The binder covers a patch of a Fis family transcriptional regulator from Burkholderiaceae, where hydrophobic side chains on the target's helices lie among acidic residues and neighboring loops. All structures and binding outcomes here are computed predictions, not measurements.

Target sequence: MLLPLPVARVRAMSLENHLALAAMCNGHGNVDLMTCLIKALYLTYFMRDAVQDSDDLALLREAEAALERSVTRVENLQKWSVAEDDRAVVEQTLALYDRQLASAPAHRHMDASDRLADFFNSDMRSPIATGGVANRIA

Starting minibinder, 82 residues: DDDDDDDDSRRSSDRLAKFLQIYMKLQSALSSYEHSGSEDDLEAAIETLEKIAKKYKGDKVINSLVIRSWFKLFELIEEKEE

Structure prediction before any mutation:
Amino acid sequence: MLLPLPVARVRAMSLENHLALAAMCNGHGNVDLMTCLIKALYLTYFMRDAVQDSDDLALLREAEAALERSVTRVENLQKWSVAEDDRAVVEQTLALYDRQLASAPAHRHMDASDRLADFFNSDMRSPIATGGVANRIA
Amino acid sequence: DDDDDDDDSRRSSDRLAKFLQIYMKLQSALSSYEHSGSEDDLEAAIETLEKIAKKYKGDKVINSLVIRSWFKLFELIEEKEE
Repeated sequence: MLLPLPVARVRAMSLENHLALAAMCNGHGNVDLMTCLIKALYLTYFMRDAVQDSDDLALLREAEAALERSVTRVENLQKWSVAEDDRAVVEQTLALYDRQLASAPAHRHMDASDRLADFFNSDMRSPIATGGVANRIA
Repeated sequence: DDDDDDDDSRRSSDRLAKFLQIYMKLQSALSSYEHSGSEDDLEAAIETLEKIAKKYKGDKVINSLVIRSWFKLFELIEEKEE
């Protein structure tokens, strides 16, 4: 039996993500809300068309850096937050994910979810960071 | 020595991936015991928490995840005794 991606569920997922960002920005963040945003970041990456190029990847790299700063901030401040300067790039990533959910067939979200599960059960490096070119470090 | 653990922190961007991976490993181990209640799953959860604590000793963020997971595990053990 084929499971559709119901509109109500898509709406709830979007609301959850945007509320998580709002809480992270207004002093009510926590580890679970942070993880919600991290999952959304990697799902956005896995939802990409395989031929999609650097335009979306550049955004995702900036959002990854923003969330990395949030994790680092926990060490220093004991607070789970997204900095004001980082809010826009994380919000833009969530907006991209919203468009992906609205336009993609249900099986693409299922496939992306499977790839996310494979990723978090692994020791692999971030696929956003590696982008295929390991040595562009300089 | 082993290739697996010779990497210091490779990249700042890899820290986020590592955080997610560790969070989900801890969550998965707790969930397995929560659903089954089996001693095998309890032992596996304890082993997972101990291994992560040892591997990432000194990482304050990961250590806080481990401590949080121990308290959750203790709560599950108490629930199943009732």

Can V61, in the binder's third helix, shrink to alanine? V61->A is predicted to bind more weakly. Valine rests against target V71, V74 and E75, whereas alanine only grazes them, so the missing methyl groups probably cost useful packing.

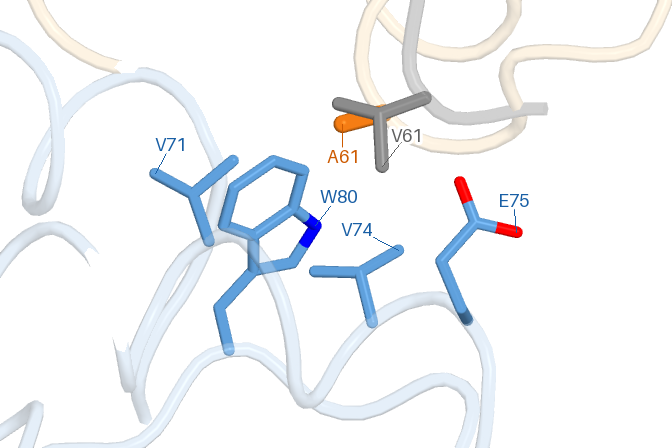
V61->A near target V71, V74 and E75, with the old side chain gray, the new one orange and target residues blue. In every panel, a dashed line is a polar contact in that particular model; some don't hold up in repeat predictions, and the text doesn't count them.

What about a polar ring in the first helix, F19->H? Predicted binding stays about the same, and F19 remains. Phenylalanine touches target V31, I38 and W80; histidine keeps I38 and hydrogen-bonds to T35, which may offset the lost hydrophobic contacts.

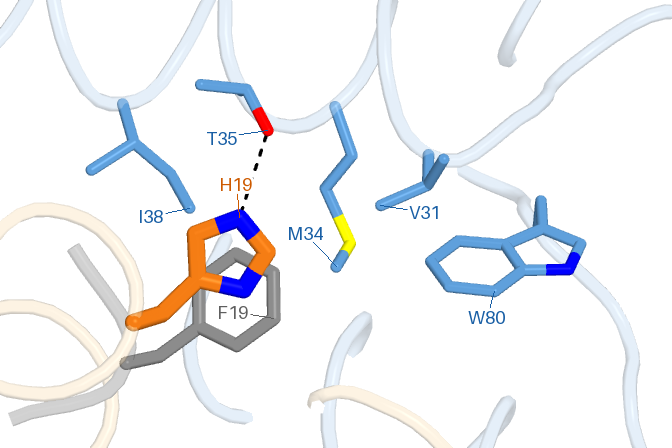
F19->H beside target V31, T35, I38 and W80.

Farther along that helix, what does M24->A do? The mutant is predicted to bind more weakly. Both side chains touch target F120, so the contacts don't explain the drop, though alanine offers less surface to bury.

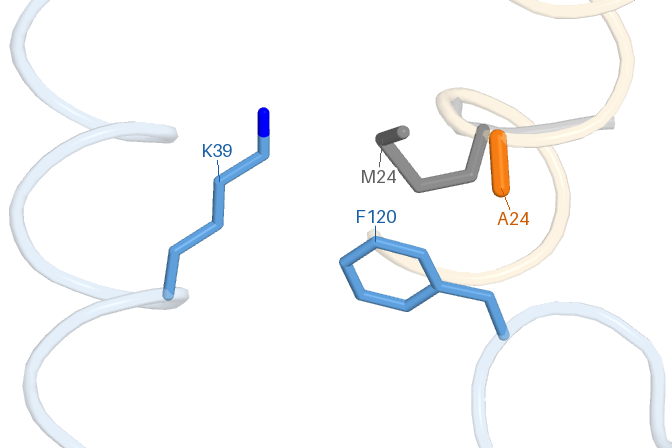
M24->A near target K39 and F120.

How does the first helix take L16->H? Predicted binding is far weaker. Leucine nestles against target I38, E64 and L67, but the mutant cannot be placed reliably. A flat, polar ring probably fits this largely greasy spot poorly.

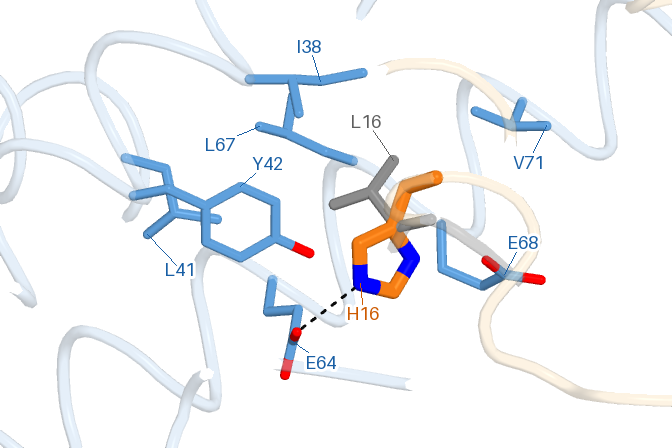
L16->H among target I38, Y42, E64 and L67.

What happens when R11->L and S12->V, in the binder's opening loop, accompany F19->D? The mutant is predicted to bind far more weakly, with no dependable binding arrangement. Forcing a charge against target V31, I38 and W80, where binder F19 sits, is a plausible cause, but the loop substitutions could contribute.

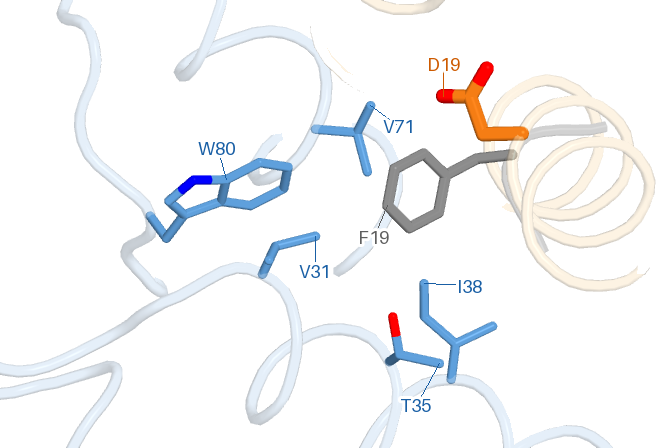
F19->D, laid onto the earlier design's pose, near target V31, I38 and W80.

Does S13->G, just before the first helix, make a difference? It is predicted to bind more tightly and becomes the best design so far. Serine only brushes target E64, E68 and A129. With glycine, the backbones of binder residues 13, 14 and 15 all hydrogen-bond to target E68. The start of a helix exposes backbone NH groups that suit a carboxylate, and glycine's flexibility may let them line up.

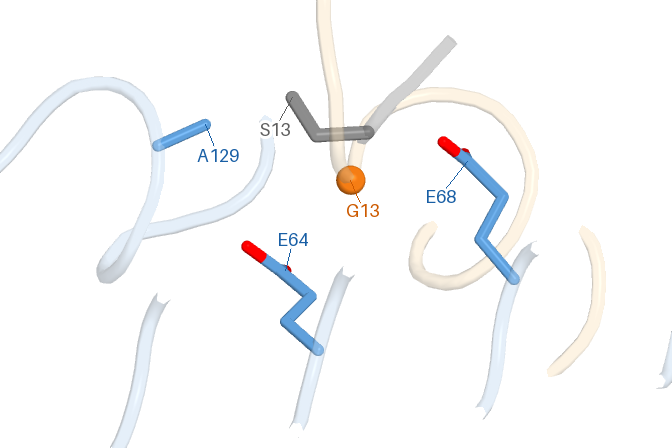
S13->G beside target E64, E68 and A129.

With G13 in place, how do D14->N and R15->A in the first helix fare with the loop substitution D59->S? Together they weaken predicted binding. Binder D14 loses its salt bridge to target R125, and binder R15 its bonds to target E68, T72 and E75. The new serine hydrogen-bonds to target E75, apparently too little compensation.

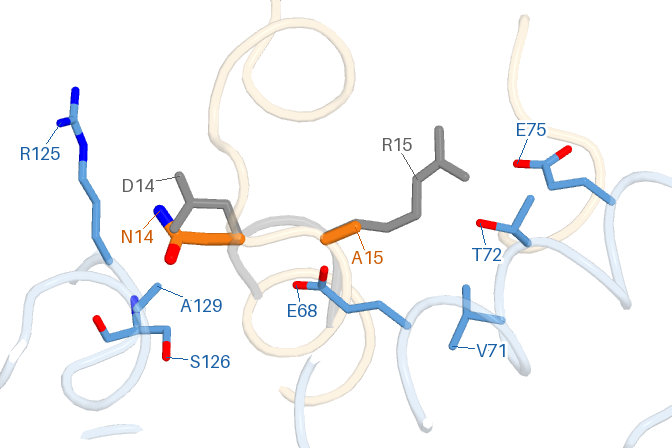
R15->A and D14->N near target E68, T72, E75 and R125.

What if D14->N and R15->A instead come with S64->D in the third helix? This mutant is predicted to bind far more weakly than the best design so far. The salt bridges to target R125 and E75 vanish again, as does binder L16's backbone bond to target E68. Neither residue at position 64 makes a lasting contact, leaving the larger drop unexplained.

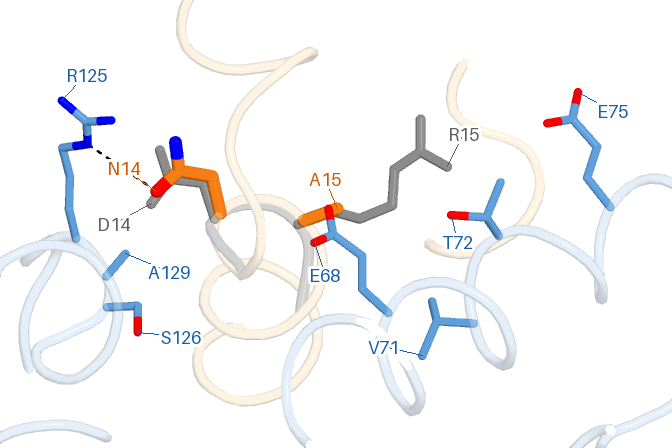
R15->A and D14->N beside target E68, E75, R125 and S126.

How does Q21->G in the first helix combine with V61->A and S64->D? The trio is predicted to bind more tightly, and all three substitutions carry forward. Glycine gives up glutamine's hydrogen bonds to the target backbone at F119, S122 and M124. Binder A61 touches target V74 and W80, and D64 now hydrogen-bonds to that tryptophan, whose ring NH suits a carboxylate. No single substitution can take the credit, and since V61->A alone weakens predicted binding, context probably matters.

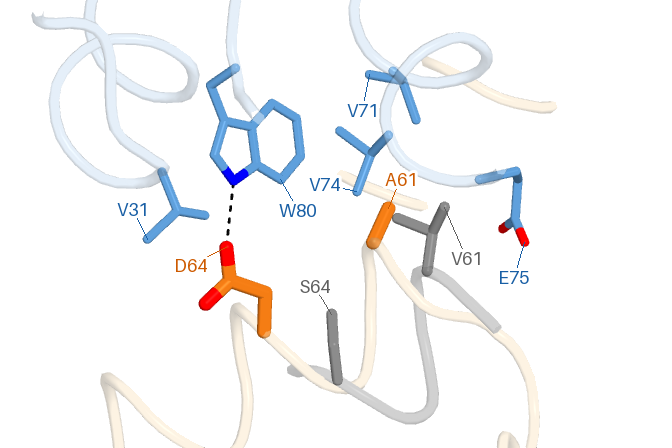
V61->A and S64->D near target V31, V74, E75 and W80.

What comes of pairing L16->A with K60->P in the third helix? Predicted binding falls sharply. Alanine keeps target I38 and E68 but no longer reaches Y42, E64 or L67. Proline loses lysine's hydrogen bonds to target E75 and its contact with Q78. Both losses may count.

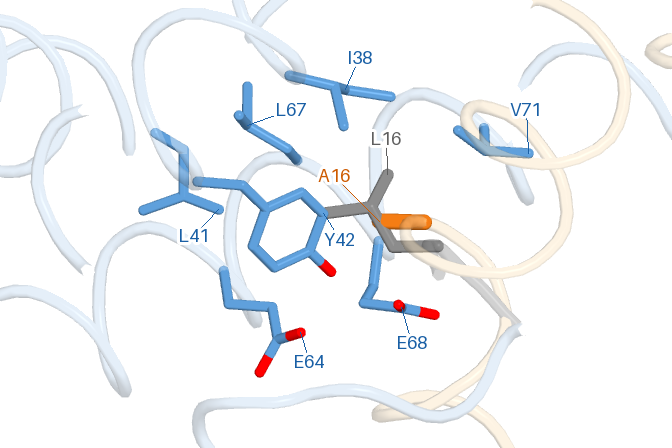
L16->A among target I38, Y42, E64 and L67.

Is there room in the first helix for A17->K and K25->W? The pair is predicted to bind far more weakly. Binder A17 lies against target F119, R125 and S126. Lysine adds hydrogen bonds to the nearby target backbone, but binder D14 loses its bond to target S126, and W25 drops its predecessor's contact with target M124. The extra bulk may disturb the helix's fit.

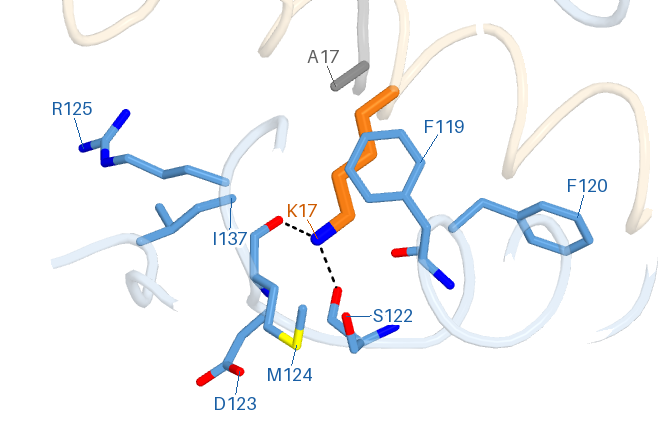
A17->K beside target F119, F120, S122 and M124.

And a large ring in the opening loop, G13->W? Binding is predicted to be much weaker. Tryptophan reaches target S126 and A129, but binder residues 13, 15 and 16 lose their backbone bonds to target E68. This supports the idea that backbone geometry matters more here than added surface.

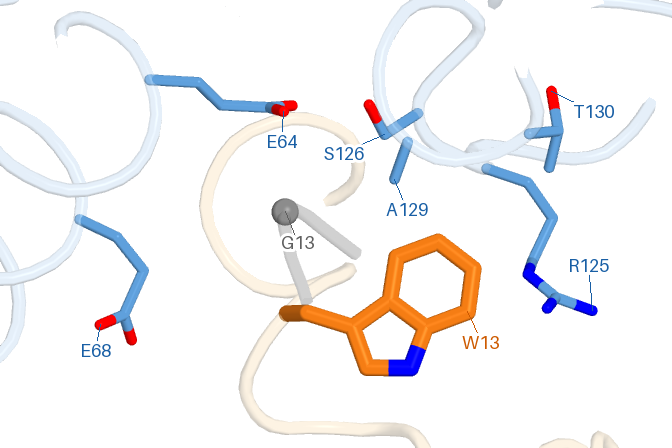
G13->W near target E68, S126 and A129.

Does L16->A behave differently with K18->R nearby? It is again predicted to bind more weakly than the best design so far, though less drastically. Either side chain at binder position 18 merely skims target M124, so leucine's lost packing against target Y42, E64 and L67 is the likelier cause.

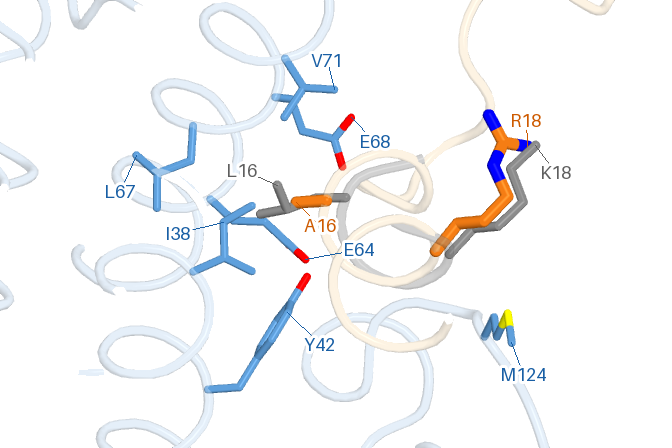
L16->A and K18->R with target Y42, E64, L67 and M124.

What does removing a loop charge with R11->M do? Predicted binding hardly changes, and R11 stays. Arginine and methionine both just graze target E68, suggesting a peripheral position.

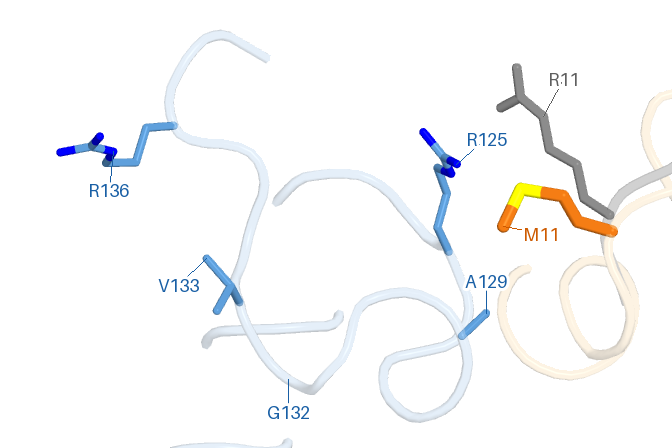
R11->M near target R125, A129 and R136.

Can the first helix accommodate A17->F? The mutant is predicted to bind more weakly. Phenylalanine keeps alanine's partners and adds target Y42, L116, F120, M124 and P127. Those contacts alone don't explain the result, but the ring may crowd a place where the helix approaches closely.

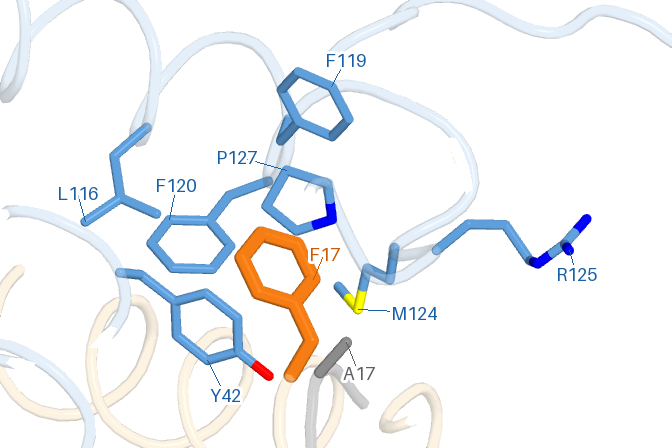
A17->F among target Y42, L116, F119 and F120.

How do R11->V and the first-helix substitution L20->S fare together? They make predicted binding far weaker. Valine finds target R125, but serine touches target F120 in place of leucine's I38 and Y42, and binder D14 loses its bond to target S126. A small polar group probably serves that hydrophobic surface badly, although the two effects aren't separated.

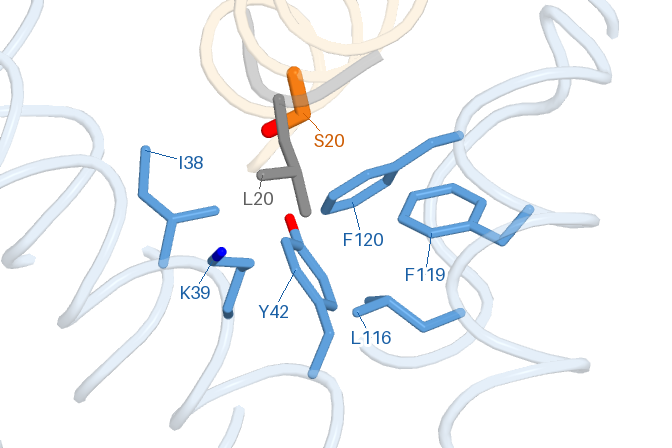
L20->S beside target I38, Y42 and F120.

Back in the third helix, what about A61->M? This mutant is predicted to bind far more weakly. Methionine contacts target V71, V74 and E75, much as the original valine does, but gives up alanine's contact with W80. Binder L16 also loses its backbone bond to target E68, hinting that the longer side chain shifts the binder.

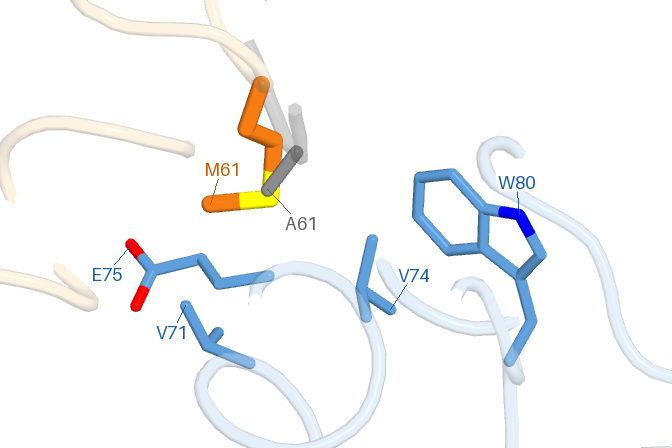
A61->M near target V71, V74, E75 and W80.

Does a small polar residue in the loop, R11->S, change anything? Predicted binding is essentially level, so arginine is retained. Serine, like arginine, makes only glancing contact with target E68.

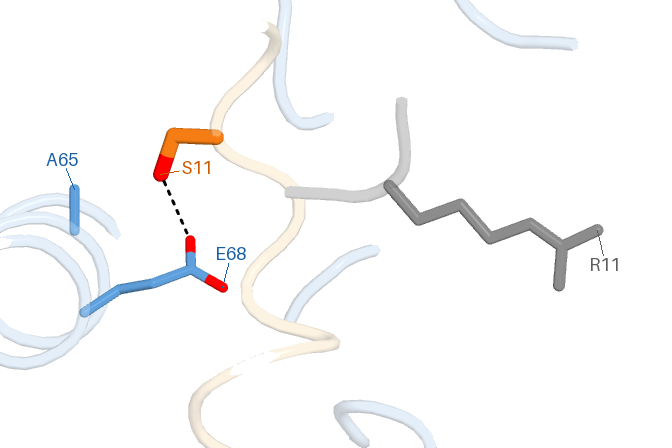
R11->S near target A65 and E68, with the old binder laid onto the new pose.

What follows from trimming the third helix's side chains with R68->S and F74->A? The mutant is predicted to bind more tightly, and both substitutions are kept. Arginine's packing against target V31 and salt bridge with D32 give way to a serine hydrogen bond to D32. Binder position 74 has no stable target contact before or after. Smaller side chains may help the helix settle, but either substitution could be responsible.

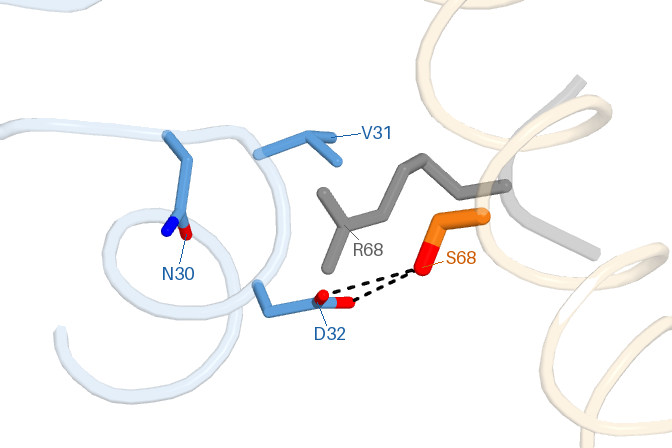
R68->S beside target N30, V31 and D32.

That mutant is the overall best, predicted to bind far more tightly than the start, with a confidently modelled interface. It carries S13->G, Q21->G, V61->A, S64->D, R68->S and F74->A.

Final sequence: DDDDDDDDSRRSGDRLAKFLGIYMKLQSALSSYEHSGSEDDLEAAIETLEKIAKKYKGDKAINDLVISSWFKLAELIEEKEE

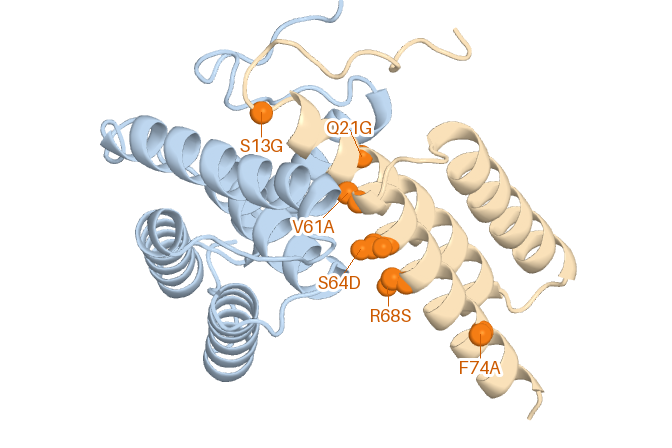
The final complex, with the target pale blue, the binder pale orange and side chains that differ from the start as orange spheres.

The predictions favor a binder anchored by its first helix. Glycine at binder position 13 appears to let the backbone grip target E68, with D14 pairing with target R125 and R15 best left in place. Leucines at 16 and 20 cover target I38 and Y42, while a small alanine suits position 17. Position 19 accepts phenylalanine or histidine, 24 prefers methionine to alanine, and 11 tolerates methionine or serine.

On the third helix, the favored combination sets binder K60 against target E75, A61 and D64 against target W80, and S68 beside target D32, though these are supported mainly in combination. The predictions argue against bulk at binder positions 13 and 17, methionine at 61, small or polar replacements for the two leucines, and probably a charge at 19. Extra contacts seem to be worth little when they disturb the backbone bonds to target E68.